# Recognition of a haloarchaeal lyase by a nanobody

A surface that mixes aromatic and aliphatic side chains with charges, hydroxyl groups and exposed backbone poses a problem of balance: a binder must cover the nonpolar parts without leaving polar groups buried and unpaired. This site on L-malyl-CoA/beta-methylmalyl-CoA lyase (citE1) from *Haloarcula marismortui* posed that problem to a 125-residue nanobody. All structures and outcomes described here were predicted by a model, and none came from experiment.

Target sequence: MTRLCRTFQTAPAAIPNDNSAKFLVSGLTSKGFQAPDWLVPDIEDGTAPSMKDEAVDNIIEHIPDHADDFAGDILPRVEWAYDDANARERGIEQVTRLAEAVGEELDGFVFPKVGRLDDVRDAAGVIADAERDAGLPEGTLEMAIILETAPGRSDLREICQYATDSRLSGLVFGPVDYTAELGGRTLDGERPRWDGLLEALSNETSAADIVAIGGPFDQLFHERAGVTYYNAEGYADQVAYEATIGIDGSWSLHPKQTEQANRIHMPTVEEMERDLHKIESFNEAKREGTGAVVVDGQMVDEATYKNFANTVKTVRAIDETHPAQTEAYYDDDLLARARDVELIFG

Starting nanobody: QVQLVESGGGMVQPGGSLRLSCAASGFTFSQYEMSWVRRAPGKGPEWVSYISESGGSTSYADSVKGRFTISRDNAKNTLYLQMNSLKPEDTALYYCARGFTVYYRGTYRTGMDVWGQGTQVTVSS

Residues are numbered sequentially along each chain, without an antibody numbering scheme. Each design was made from, and compared with, the best one so far, called the parent.

## Design 1: p.Gln31Tyr + p.Thr110Ile

The binder's Gln31, in CDR1, grazed target Thr29, while its Thr110, in CDR3, brushed target Phe221 and Thr228. Predicted affinity was essentially unchanged, and the starting nanobody remained the parent.

Tyr31 formed a hydrogen bond through its backbone to target Lys22, and Ile110 stayed peripheral. New hydrogen bonds from CDR2 to target Asn17 and Asp18 may have been offset by losses elsewhere, including packing against target Ile15 and Phe23.

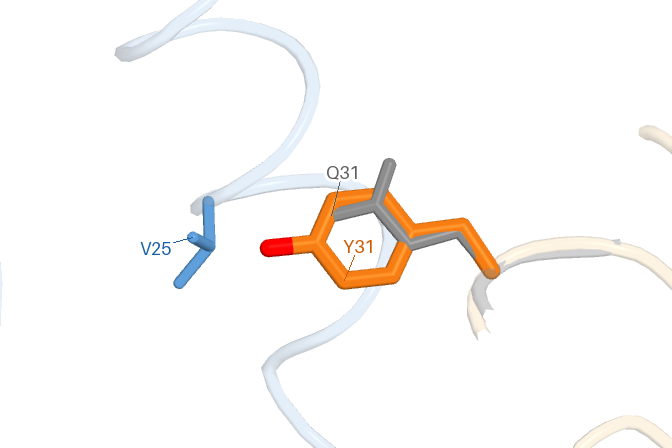
The p.Gln31Tyr site near target Val25, with the old binder laid onto the new pose, the old side chain gray, the new one orange and the target blue. Dashes in these pictures mark polar contacts in a single prediction; the text counts only contacts that most of the models share.

## Design 2: p.Thr110Tyr + p.Met112Leu

Binder Thr110 lay at the fringe of target Phe221 and Thr228, and binder Met112 made backbone-to-backbone hydrogen bonds with target Thr228 and Tyr230. The pair brought a predicted gain and was carried forward.

Contacts at the mutated positions stayed the same and did not explain the result. Nearby, binder Asp113 gained a salt bridge to target Lys256, and binder Trp115 settled against target Tyr229, although some packing was lost elsewhere. The loop may have seated better, but this design could not assign credit to either mutation.

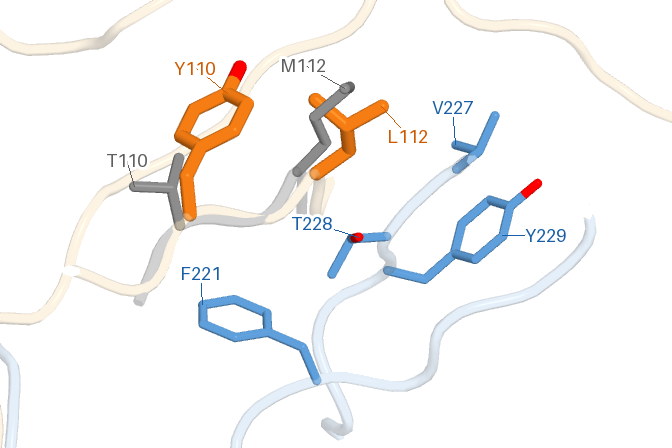
The p.Thr110Tyr + p.Met112Leu sites with target Phe221, Val227, Thr228 and Tyr229.

## Design 3: p.Pro45Arg + p.Leu112Met

Pro45, in the binder's framework, rested against target Val227, while binder Leu112 held the backbone pairing with the target strand. The predicted effect was neutral, so the parent stood.

Arg45 lay against target Tyr229 and hydrogen-bonded to it, with no evident net benefit. Met112 preserved the pairing, as expected for bonds made by main-chain atoms.

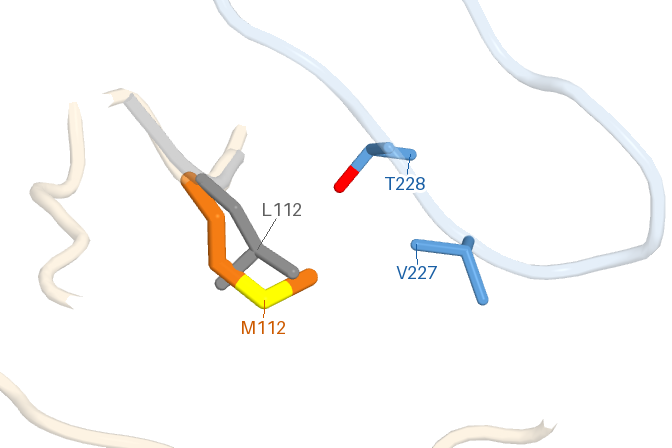
The p.Leu112Met site with target Val227 and Thr228.

## Design 4: p.Tyr103Ile + p.Gly111Leu

In CDR3, Tyr103 covered a nonpolar patch formed by target Pro12, Ile15, Pro16 and Phe23, and Gly111 only skimmed target Phe221 and Thr228. Predicted affinity was lower, and both mutations were dropped.

Ile103 reached only Pro12 and Phe23, and binder Tyr108 lost its hydrogen bond to the backbone of target Pro16. Leu111 met target Leu220, Phe221 and Tyr230, but binder Val102 and Phe100 lost their respective contacts with Leu220 and Phe221. The isoleucine may have been too small, or the leucine may have displaced its neighbors.

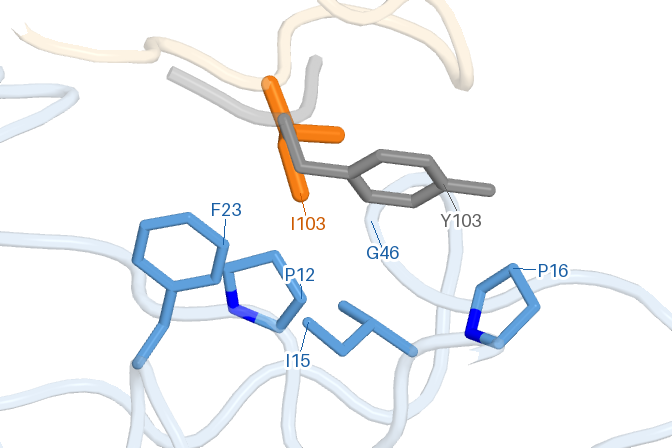
The p.Tyr103Ile site with target Pro12, Ile15, Pro16 and Phe23.

## Design 5: p.Pro45Arg + p.Leu93Val + p.Leu112Met

In the binder, Pro45 touched target Val227, framework Leu93 had no lasting target contact, and Leu112 paired with the target strand. There was neither a predicted gain nor a loss, and the parent was retained.

Val93 remained out of contact, and Met112 kept the backbone bonds. This time Arg45 only grazed the target, suggesting that its earlier hydrogen bond was not a dependable feature.

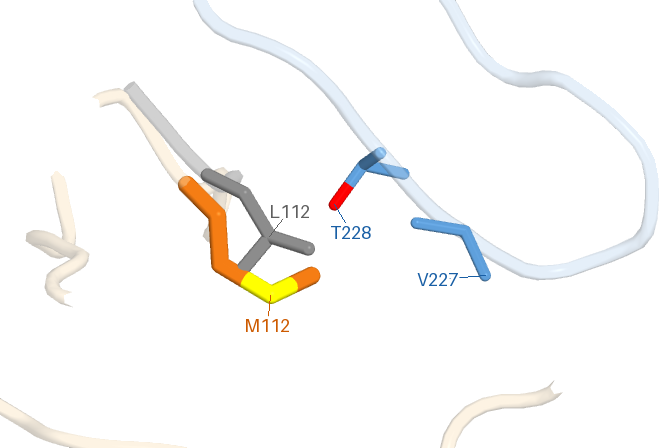
Target Val227 and Thr228 beside the p.Leu112Met mutation.

## Design 6: p.Tyr32Trp + p.Ser71Ala

Tyr32 of CDR1 hydrogen-bonded to target Gln34, whereas framework Ser71 made no persistent contact. The predicted effect was slightly positive, and this design became the parent.

Trp32 exchanged the hydrogen bond for packing against target His254 and Lys256, and binder Thr101 gained contact with target Phe23. An indole offers a broad face to a histidine ring and to the methylenes of lysine. With Ala71 still out of contact, tryptophan was the likelier cause, although the mutations were not separated.

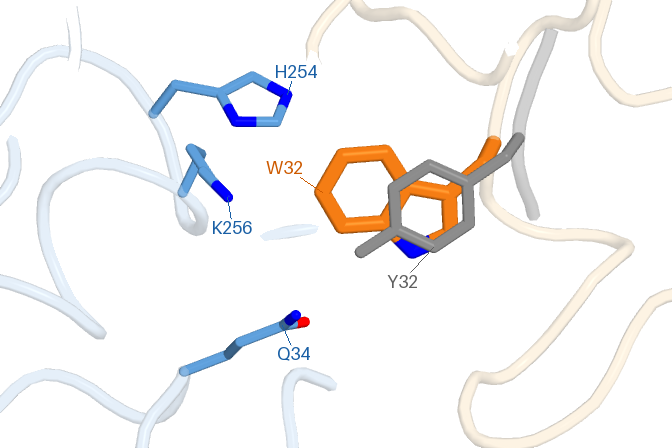
The p.Tyr32Trp site with target Gln34, His254 and Lys256.

## Design 7: p.Arg109Lys + p.Leu112Met

Arg109 of CDR3 leaned on target Phe221, and binder Leu112 bonded to the backbone of target Thr228 and Tyr230. Predicted affinity held level, and neither mutation was kept.

Both replacements reproduced the old contacts. Elsewhere, binder Tyr104 gained a hydrogen bond to target Asp218 while binder Arg105 lost its salt bridge to target Asp45, possibly an even trade.

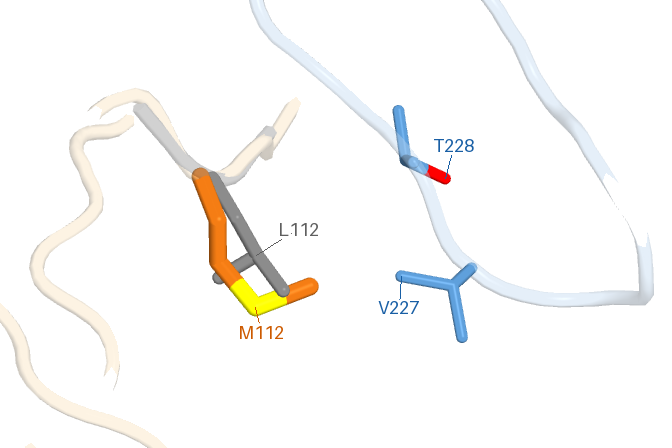
The p.Leu112Met mutation next to target Val227 and Thr228.

## Design 8: p.Trp32Leu

Binder Trp32 lay against target His254 and Lys256. Replacing it with leucine produced a predicted loss, so tryptophan stayed.

Leu32 found no steady partner, and binder Trp115 lost its packing with target Tyr229. Since tyrosine and tryptophan had both reached the target from here, the position seemed to need the length or flat surface of an aromatic side chain, beyond hydrophobicity alone.

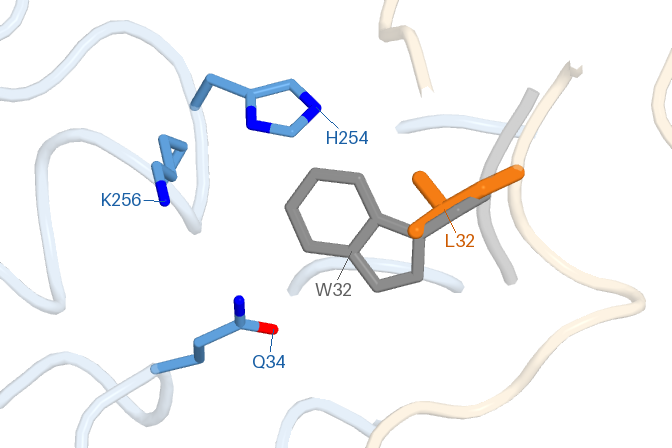
The p.Trp32Leu site with target Gln34, His254 and Lys256.

## Design 9: p.Arg109Lys

Binder Arg109, in contact with target Phe221, was now mutated alone. The predicted effect was negligible, leaving the parent in place.

Lys109 rested on the same ring, amid small gains and losses elsewhere. Both residues carry a positive charge at the end of an aliphatic stem, which probably made them interchangeable here.

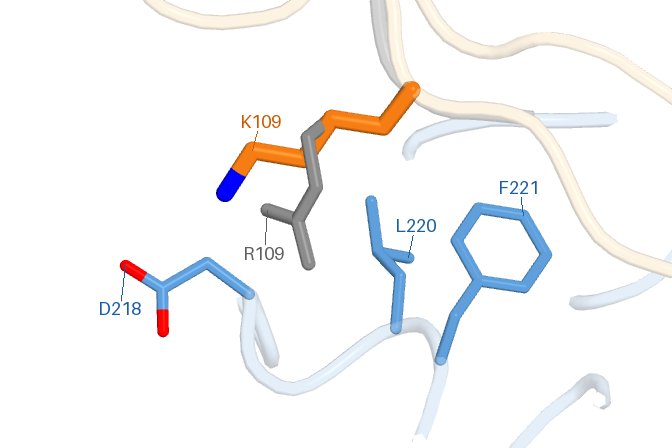
The p.Arg109Lys site with target Asp218, Leu220 and Phe221.

## Design 10: p.Gln31Arg

Binder Gln31 made only glancing contact with target Thr29. With arginine in its place, predicted affinity was higher, and the design became the new parent.

Arg31 hydrogen-bonded to target Ser26, Thr29 and Ser30, and also to the backbone of Ser26. No other contacts changed. Its long reach and donor-rich guanidinium group apparently suited this cluster of oxygen atoms, where neither glutamine nor tyrosine had formed such a network.

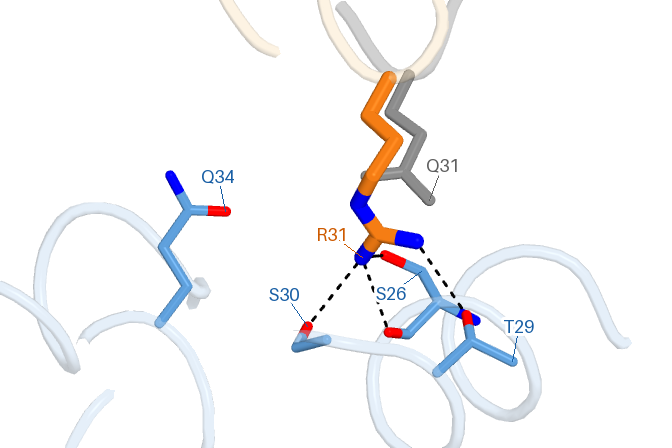
The p.Gln31Arg site with target Ser26, Thr29, Ser30 and Gln34.

## Design 11: p.Lys43Glu

Lys43, in the binder's framework, had no stable contact with the target. Reversing its charge left predicted affinity about the same, and the mutation was not adopted.

Glu43 likewise found no partner, so the charge was probably too remote to matter.

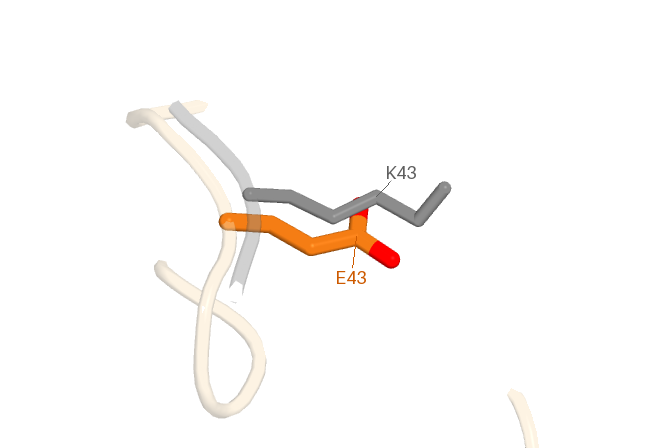
The p.Lys43Glu site, with no target residue near enough to be drawn.

## Design 12: p.Glu53Tyr + p.Phe100Lys + p.Arg109Leu

Glu53 of CDR2 formed a salt bridge with target Lys22. In CDR3, Phe100 nestled among target Phe221, Tyr230, His254 and Lys256, and Arg109 also touched Phe221. The predicted effect was strongly negative, and the parent was kept.

The binder could no longer be placed reliably, so no new contacts could be described. Lysine at position 100 would plausibly put a charge in a largely aromatic pocket beside another lysine, and tyrosine at 53 could not keep the salt bridge. Blame could not be assigned to any single mutation.

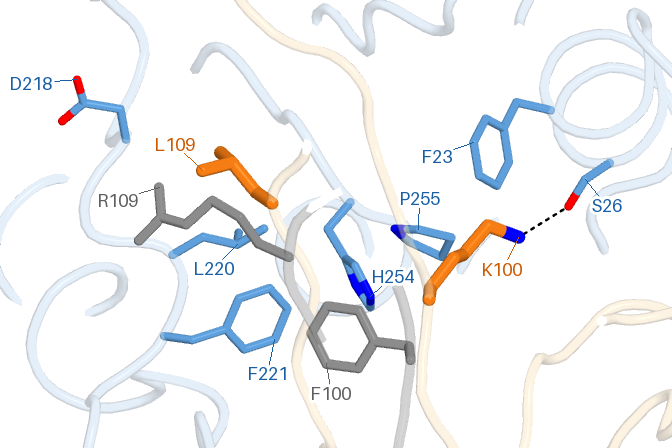
The p.Phe100Lys + p.Arg109Leu sites with target residues including Phe23, Leu220, Phe221 and His254.

## Design 13: p.Val5Gln + p.Ala75Val + p.Leu112Met

The binder's framework residues Val5 and Ala75 lay outside the interface, while its Leu112 paired with the target strand. Predicted affinity scarcely moved, and the parent remained.

Gln5 and Val75 made no steady target contacts and Met112 maintained the pairing, which probably accounted for the tolerance.

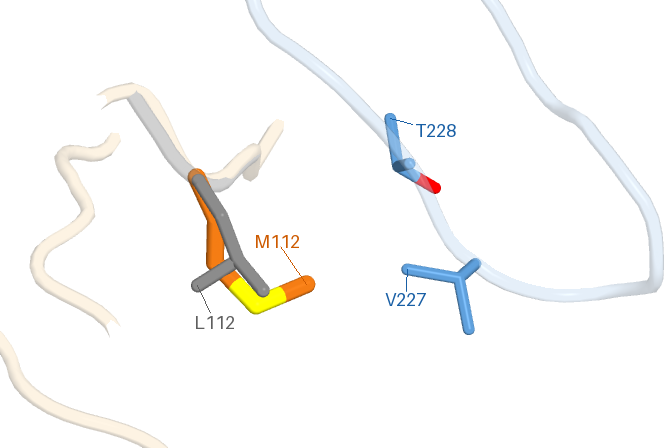
The p.Leu112Met position alongside target Val227 and Thr228.

## Design 14: p.Leu112Met

Binder Leu112, bonded through its backbone to target Thr228 and Tyr230, was reverted on its own. The predicted effect was neutral, and leucine was retained.

Met112 made the same bonds, and the backbone of binder Tyr110 gained one to target Thr228. The equivalence of the two side chains suggested that p.Thr110Tyr had mattered more in design 2, although the background had since changed.

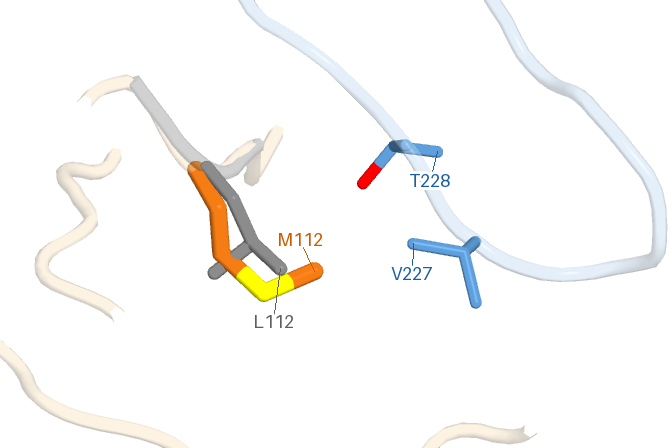
A close view of p.Leu112Met with target Val227 and Thr228.

## The resulting nanobody

Design 10 was the best overall, with predicted affinity far higher than at the start and a confidently modelled interface. It carried p.Gln31Arg + p.Tyr32Trp + p.Ser71Ala + p.Thr110Tyr + p.Met112Leu.

Final sequence: QVQLVESGGGMVQPGGSLRLSCAASGFTFSRWEMSWVRRAPGKGPEWVSYISESGGSTSYADSVKGRFTIARDNAKNTLYLQMNSLKPEDTALYYCARGFTVYYRGTYRYGLDVWGQGTQVTVSS

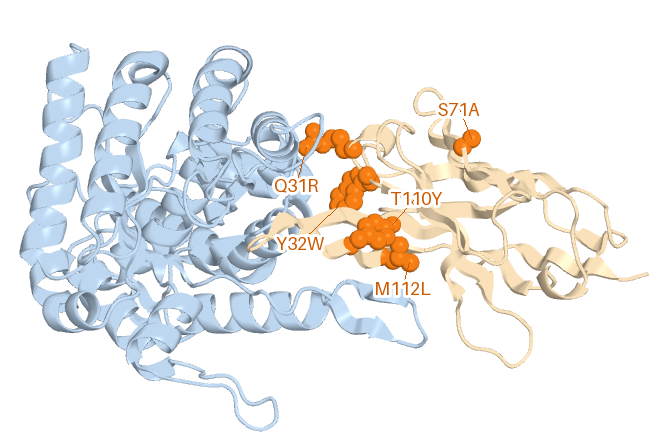
The final complex, with the target pale blue, the binder pale orange and side chains that differ from the start as orange spheres.

## What the target asked of a binder

The predictions favored an interface carried by CDR3, with aromatic Phe100 against target Phe221, Tyr230 and His254, and Tyr103 and Tyr108 on the nonpolar patch around target Ile15 and Pro16. Binder position 112 paired with the target strand through its backbone and accepted leucine or methionine, while position 109 accepted arginine or lysine. Tyrosine at 110 was probably helpful, for reasons its contacts did not reveal.

Around this core, the predictions favored a long hydrogen-bond donor at binder position 31 and a large aromatic ring at 32. The best design also held acidic residues at 53 and 113, opposite target Lys22 and Lys256.

The framework mutations tried offered no evident benefit. The predictions argued against leucine at 32, against shrinking Tyr103 while enlarging Gly111, and most strongly against placing a charge at 100 while also replacing Glu53 and Arg109.